# Side-chain replacements in a minibinder against an actinomycete HIT protein

The target was a HIT (histidine triad) domain-containing protein from Actinomycetes. Its binding site combined a largely nonpolar surface near the N-terminus with neighbouring loops and the start of a later helix.

Target sequence: MATVFTKIISGEFPGLFAWADDRCVVFASIDPITTGHLLVVPRDEVVSFTKADDNLLAHLMKVAAIIGRAQEKAFDAPRAGLIVAGFEVPHLHVHVMPIHSEGDLSFANAKRAESQELRVAVERVRGELRAQGHGANVPADVSAPGL

Starting binder, 82 residues: SEEERREGEARKRENRFMLGRMIRGIELLGGYTPAEEAEIEALIAEAARILASPDLSEAAFDRFDELMDRLLEIMRVAKARQ

The two are predicted to dock like this:
């Protein structure tokens, strides 16, 4: 049975999208740890990162780094942070977010953001991804997963 | 069985996440008629009630799926008017 993330990636369920390629899609967390918190999610329904193929892991990390560089610039953050956990949905997802301290990088800080707040944050990352040369991978419509 | 209970609780957790994503999409799209707004509110309320219930029956999960499908249809119709 398809996970909720697969339904988001297919466009069946709504999302706010920053990146798409043939292996993964990046979309907003609805309960961001910090403003700009995104999820890097493989199209392949792998349960956890310890069960993912090496080439997929390498690709997800490369995309996470690309996203992180855009987040650092967009939010004037000294670092991007990463978390891989996977208790919410049995579908591998890499949390990536701008951080200003190690204390920022905690699920304890997650809180629901207003929908327009999420849109503004995602649009800032999308604009920075284009400025950094990744426009070919930024979906034209923030509300649609296709390029 | 205990396995069935764990699987039911996992399905409920995923449905809770799904409802949250649905609500966000509804808010971002907008453009609903007053009748649609009332129906959306009622559908969300029933979905939340199902998720708050300890009921892990297939009937409860089927009803939740029906509610999500109806919300998607309302959104599709509203989007088509834009």
């Amino acid at each position: 049975m398809a996970t909720v993330f697969t339904k988001i990636i297919s466009g069946e369920f709504p999302g706010l999208f920053a990146w798409a390629d043939d292996r993964c899609v990046v979309f907003a967390s609805i309960d961001p740890i910090t403003t700009g918190h995104l999820l890097v999610v493989p199209r392949d329904e792998v349960v956890s990162f310890t069960k993912a193929d090496d080439n997929l892991l390498a690709h997800l990390m490369k995309v996470a780094a690309i996203i992180g560089r855009a987040q650092e610039k967009a939010f004037d953050a000294p670092r991007a942070g990463l978390i891989v956990a996977g208790f919410e949905v049995p579908h591998l997802h890499v949390h990536v977010m701008p951080i200003h301290s190690e204390g920022d990088l905690s699920f304890a800080n997650a809180k629901r953001a207003e929908s327009q707040e999420l849109r503004v944050a995602v649009e800032r990352v999308r604009g920075e991804l284009r400025a950094q040369g990744h426009g070919a991978n930024v979906p034209a419509d923030v509300s649609a997963p296709g390029l | 069985s205990e396995e069935e209970r764990r699987e039911g609780e996992a399905r409920k957790r995923e449905n809770r996440f799904m409802l949250g994503r649905m609500i966000r999409g509804i808010e971002l799209l907008g453009g609903y008629t007053p009748a649609e707004e009332a129906e959306i509110e009622a559908l969300i309320a029933e979905a939340a009630r199902i998720l708050a219930s300890p009921d892990l029956s297939e009937a409860a999960f089927d009803r939740f799926d029906e509610l999500m499908d109806r919300l998607l249809e309302i959104m599709r119709v509203a989007k088509a008017r834009q």

The binder met this site mainly through helix 1, with helix 3 alongside. All structures and binding outcomes here were predicted by computer from the modelled interface, and none was measured. Each candidate carried one replacement and was compared with the working design, meaning the best design up to that point.

## The target surface around I8 and F13

The first candidate, R21F, sent computed binding sharply up. The binder's arginine in helix 1 had lain against the target's I8, F27 and I30 and hydrogen-bonded to the backbone of A28. Phenylalanine kept the nonpolar contacts and gave up the hydrogen bond, while binder F17 lost touch with target V4 and F5. Burying a charge among such greasy residues had probably cost more than the hydrogen bond repaid. R21F entered the working design.

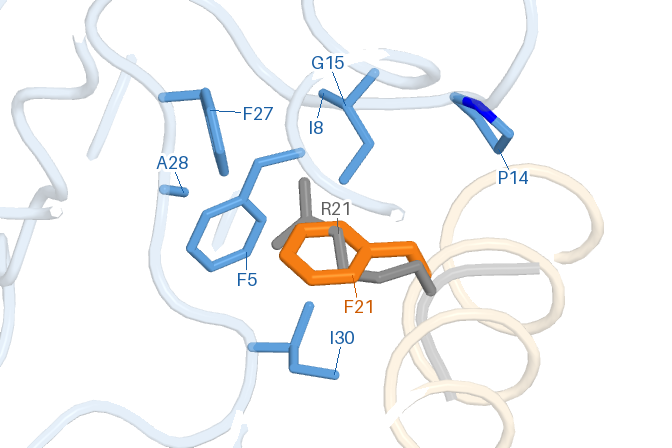
R21F, with the old side chain in gray, the new one in orange and target residues, including I8, F27, A28 and I30, in blue. Only one of the repeated predictions is pictured each time, with dashes for its possible hydrogen bonds; only those that persist from model to model count as bonds in the text.

L72N, in helix 3, left computed binding about where it was. Leucine had rested on the target's E12 and F13, whereas asparagine formed a hydrogen bond to the E12 backbone. Elsewhere, binder L28 reached target Q116, and binder D69 came near the like-charged target E12. These gains and losses may have cancelled. The working design kept L72.

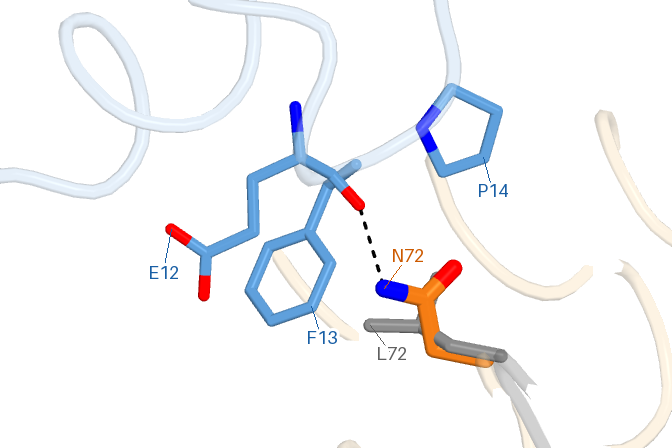
L72N beside target E12, F13 and P14.

The helix 1 replacement M18A was expected to help. Methionine had touched the target's V4, K7 and F13, and alanine still reached V4 and F13 with only a methyl group. The gain came even though binder D69 moved close to target E12. A small side chain may have let the helix sit more comfortably here, and alanine also favors helical structure. M18A was carried forward.

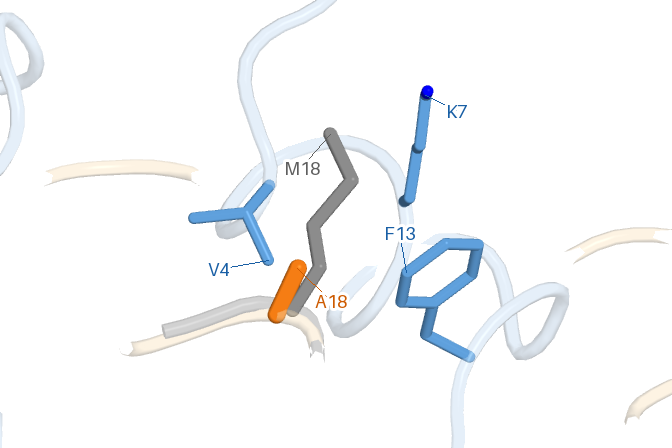
M18A with target V4, K7 and F13.

## Helix 1 opposite the target's I30 and R112

With R24E, computed binding stayed level. The binder's arginine had hydrogen-bonded to the backbone of target I30 and A113 and leaned on I30, R112, S115 and L118, placing its positive charge near that of R112. Glutamate lost both the repulsion and the hydrogen bonds and lay against target L16, I30 and L118, while binder F17 gained contact with I30. One charge may simply have been no better than the other on this partly nonpolar surface. The candidate was set aside.

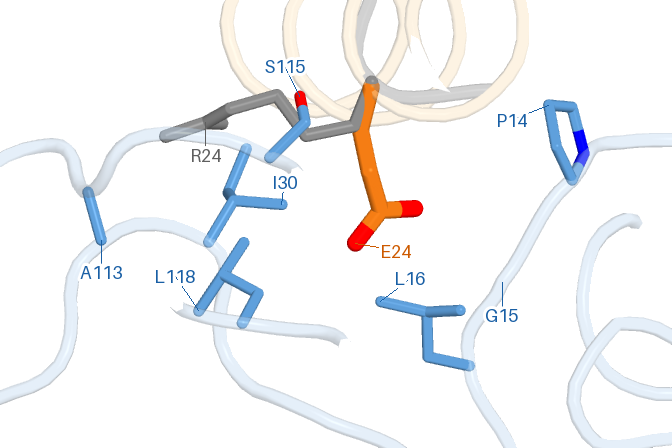
R24E among target L16, I30, A113, S115 and L118.

I23Y was expected neither to help nor to hurt. The binder's isoleucine only grazed target R112, and the larger tyrosine did no more. Binder D69 no longer sat near target E12, but that brought no evident benefit. Position 23 seemed to lie too far toward the edge for a ring to find a partner, and I23 stayed.

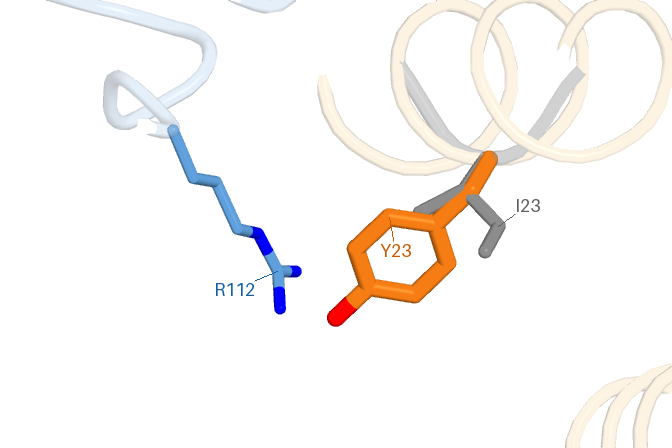
I23Y and target R112.

R24W drove computed binding far down. Tryptophan spread across the target's P14, G15, L16, I30, S115 and L118 and made a backbone hydrogen bond with S115, but arginine's bonds to I30 and A113 were gone. Further along the helix, binder E14, A18 and M22 lost their packing against target V4, F13 and P14 respectively, although E14 gained target P90 and binder F17 gained target F5. The rigid indole appeared to win its contacts by displacing the rest of the helix. It was not kept.

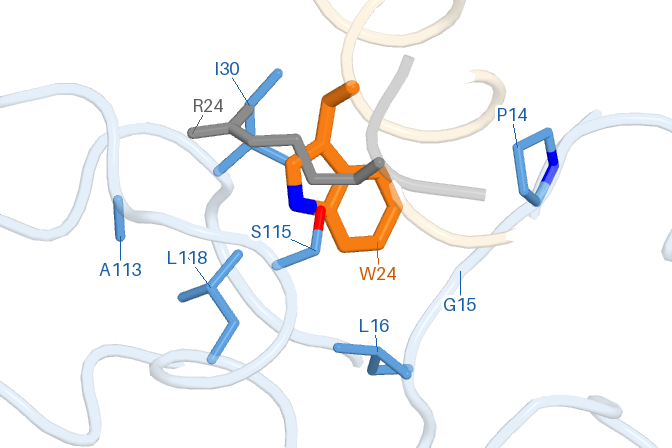
R24W with target P14, G15, L16, I30, S115 and L118.

Computed binding went down with G20N. The binder's glycine had only brushed target I30, and asparagine pressed directly against it. The added contact put a polar amide on a hydrocarbon side chain, where it probably shed water without finding a hydrogen-bond partner. Crowding may also have contributed. The working design retained G20.

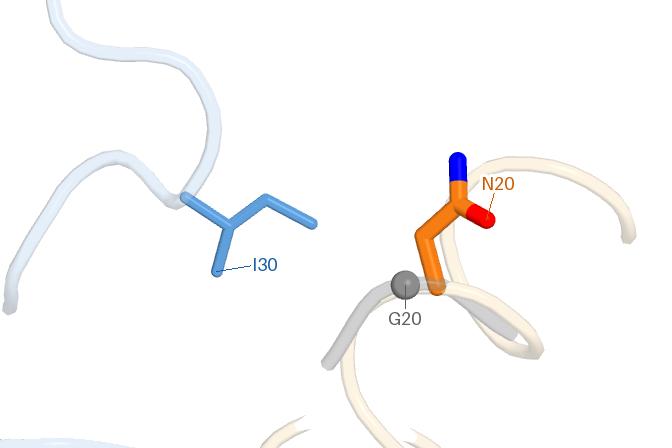
G20N next to target I30.

## Helix 1 between the target's V4 and L16

The replacement E14P was expected to hurt. The binder's glutamate had hydrogen-bonded to the backbone of target V4 and nestled against T3, V4 and V89, whereas proline made no lasting contact. New salt bridges, from binder E3 to target K51 and from binder R11 to target E45, did not make up the difference, and binder L28 lost target R119. The missing anchor at V4 and proline's tendency to distort a helix were both plausible causes. E14 remained.

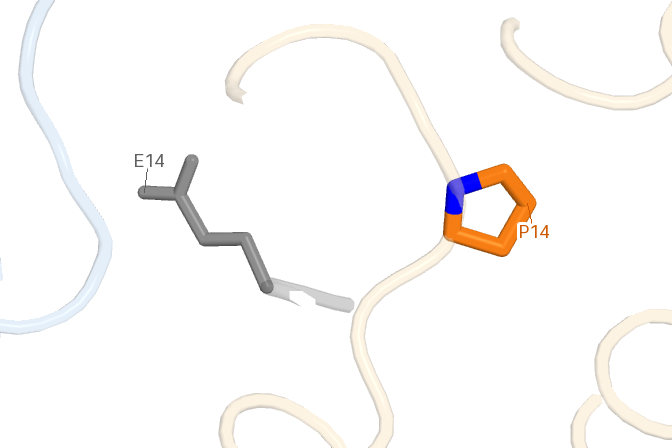
E14P, with the old binder laid onto the new pose and no target residue near enough to draw.

For G25H, computed binding fell steeply. Glycine had made only glancing contact with target P14, while histidine lay across P14, G15 and L16. Binder F17 picked up target V4 and F5, but binder A18, R24 and L28 came away from target F13, L118 and R119 respectively. As with R24W, a ring placed against this target loop seemed to push other parts of the helix out of position. G25 was retained.

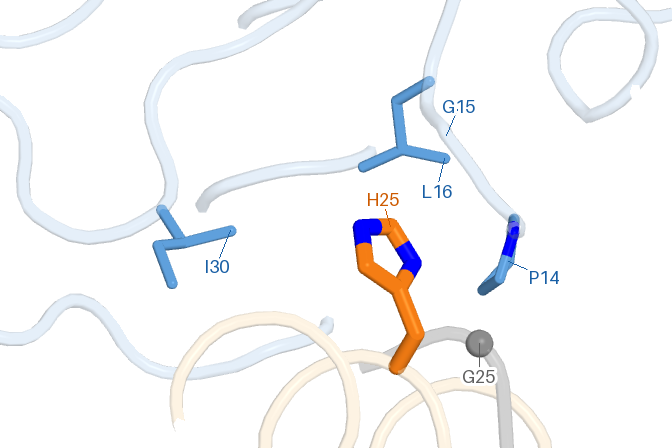
G25H with target P14, G15, L16 and I30.

R24M raised computed binding. Methionine gave up arginine's hydrogen bonds to the target backbone and lay along G15, L16, S115 and L118, with no charge to oppose target R112. Binder F17 moved from target V89 to I30, and binder E14 lost target T3. Since glutamate had also removed the repulsion without any gain, and tryptophan had done much worse, the likely advantage was a side chain both uncharged and flexible. R24M joined the working design.

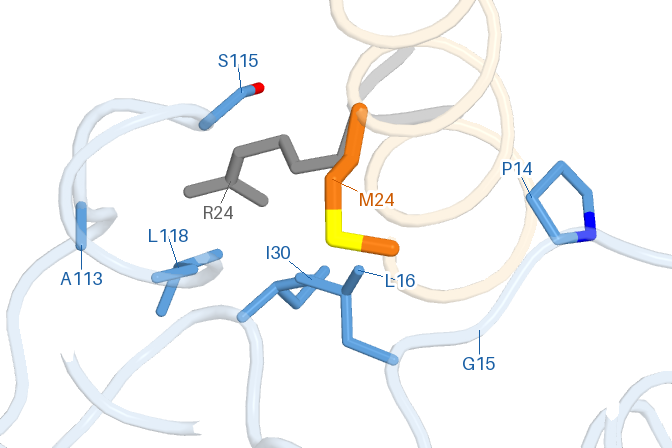
R24M among target G15, L16, I30, S115 and L118.

E14Y brought computed binding down. Like the glutamate before it, tyrosine touched target V4 and hydrogen-bonded to its backbone, but it exchanged contact with V89 for T3 and P90. Binder D69 also moved away from target E12. The contacts alone did not explain the decline. Possibly a negative carboxylate suited the backbone amides at the start of the target's first helix better than a bulky phenol did. The working design kept E14.

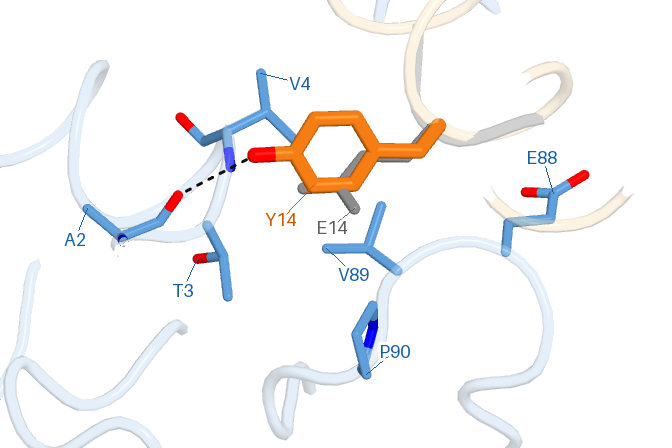
E14Y with target T3, V4, V89 and P90.

F17H made little difference to computed binding. Phenylalanine had sat against the target's I30 and E88, and histidine sat against E88 and V89. Binder E14 regained target T3, while binder M68 lost target F13. This position apparently accepted a smaller, more polar ring as readily as a hydrophobic one. F17 was left in place.

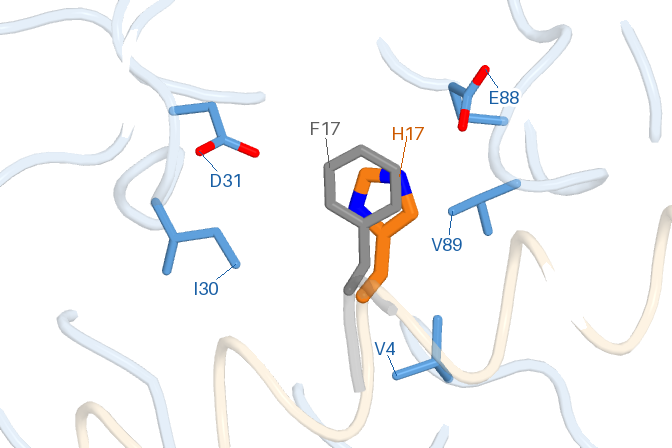
F17H near target V4, I30, E88 and V89.

## The binder face spanning the target's S115, F13 and I30

No real change in binding was expected from E27Q. The binder's glutamate and the new glutamine each hydrogen-bonded to target S115, and binder E14 picked up target T3. A serine hydroxyl can pair with either a carboxylate or an amide, so the charge at position 27 seemed dispensable in this design. E27 stayed.

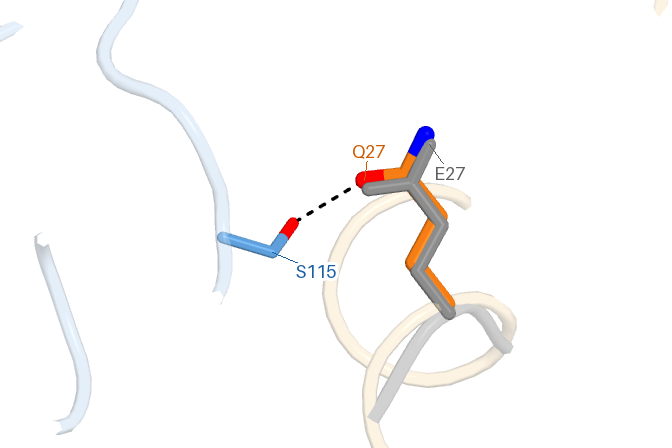
E27Q beside target S115.

After M24Q, computed binding held steady. Methionine had covered the target's G15, L16, S115 and L118, but glutamine kept only L16, while binder E14 again reached target T3. This suggested that methionine's broader packing was not the main source of its advantage over arginine. What glutamine and methionine shared was a neutral, flexible chain of similar length. The working design continued with M24.

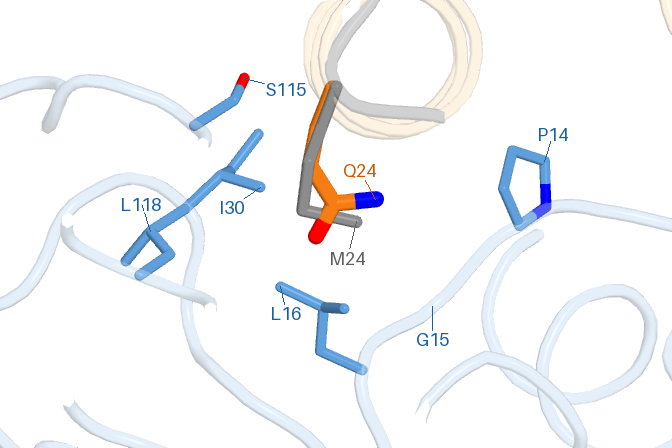
M24Q with target G15, L16, S115 and L118.

In helix 3, M68V was expected to have little effect. Valine touched target F13 just as methionine had. Binder M22 lost F13, and binder D69 and L72 drew back from target E12, while binder E14 and F17 gained target T3 and V89 respectively. A shorter nonpolar side chain appeared sufficient here, but it offered no advantage and was not adopted.

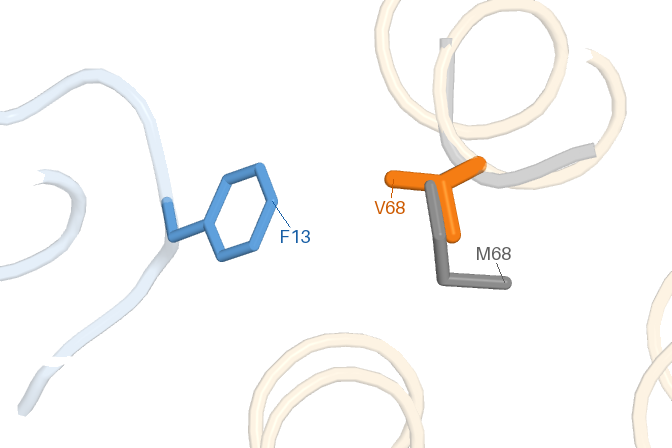
M68V next to target F13.

Computed binding was essentially unchanged by F21V. Valine kept phenylalanine's contacts with target I8 and I30 but fell short of F27. Binder F17 gained target V4 and F5, binder R13 hydrogen-bonded to the backbone of target F87, and binder M68 lost target F13. The large gain from R21F therefore seemed to owe more to nonpolar character than to the ring itself, though the new contacts may have compensated for valine's smaller size. F21 was retained.

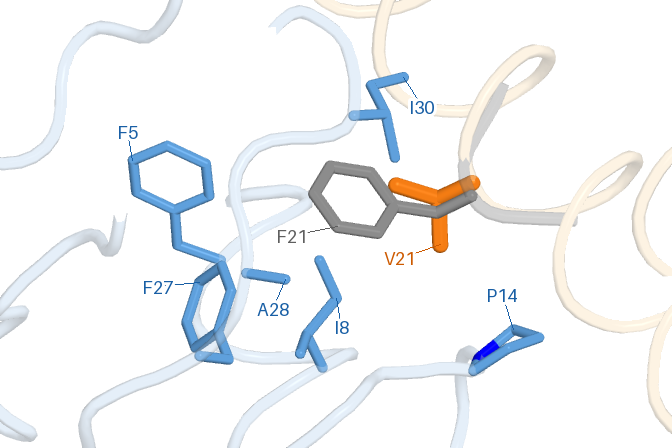
F21V among target F5, I8, F27 and I30.

I23R moved computed binding neither up nor down to any clear degree. Neither isoleucine nor arginine held a persistent contact with the target, and the only change elsewhere was binder E14 touching target T3. Together with I23Y, this suggested that position 23 contributed little to the interface. The replacement was not carried forward.

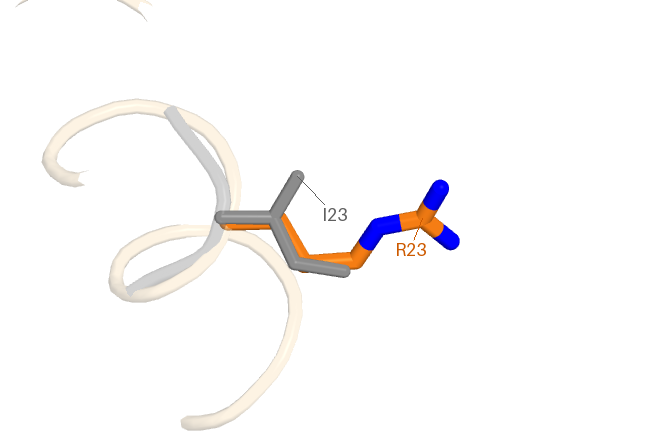
I23R, with no target residue close enough to be drawn.

## The interface as a whole

The best design overall combined R21F, M18A and R24M. Its computed binding was far above that of the starting binder, and its interface was predicted with confidence.

Final sequence: SEEERREGEARKRENRFALGFMIMGIELLGGYTPAEEAEIEALIAEAARILASPDLSEAAFDRFDELMDRLLEIMRVAKARQ

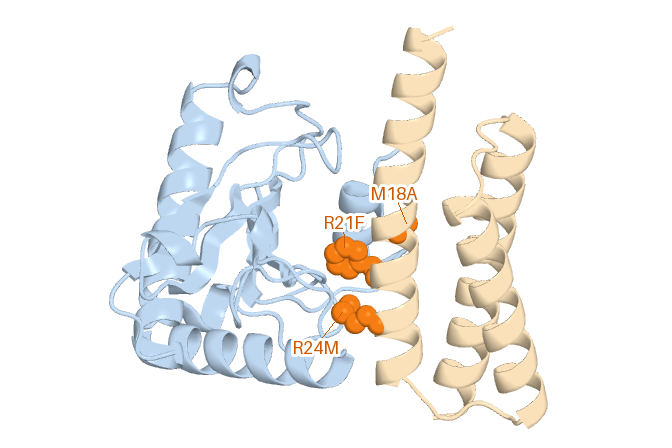
The final complex, with the target in pale blue, the binder in pale orange and the side chains that differ from the start as orange spheres.

The predictions favored a binder whose helix 1 lay close to the target and presented an uncharged central face. Position 21 did best with a nonpolar side chain against target I8 and I30, with phenylalanine and valine about equal. Position 24 favored a neutral, flexible chain near target L16, either methionine or glutamine. Small residues were preferred around these: alanine at 18 against target V4 and F13, and glycine at 20 and 25, opposite target I30 and P14, although each was compared with only one alternative. At position 14, glutamate bonded to the target's V4 backbone outperformed both proline and tyrosine.

The surrounding positions were more tolerant. The models accepted either ring at 17, an acid or amide at 27, methionine or valine at 68, leucine or asparagine at 72, and every residue tried at 23. Binder M22, L28 and M75 supplied further nonpolar packing around target F13, P14 and L16, but were never varied.

The predictions argued against charge at 21 or 24, large rings at 24 or 25, asparagine at 20 and proline at 14. A side chain that touched more of the target did not reliably raise computed binding, and the steepest falls came when its new contacts coincided with lost packing elsewhere along helix 1.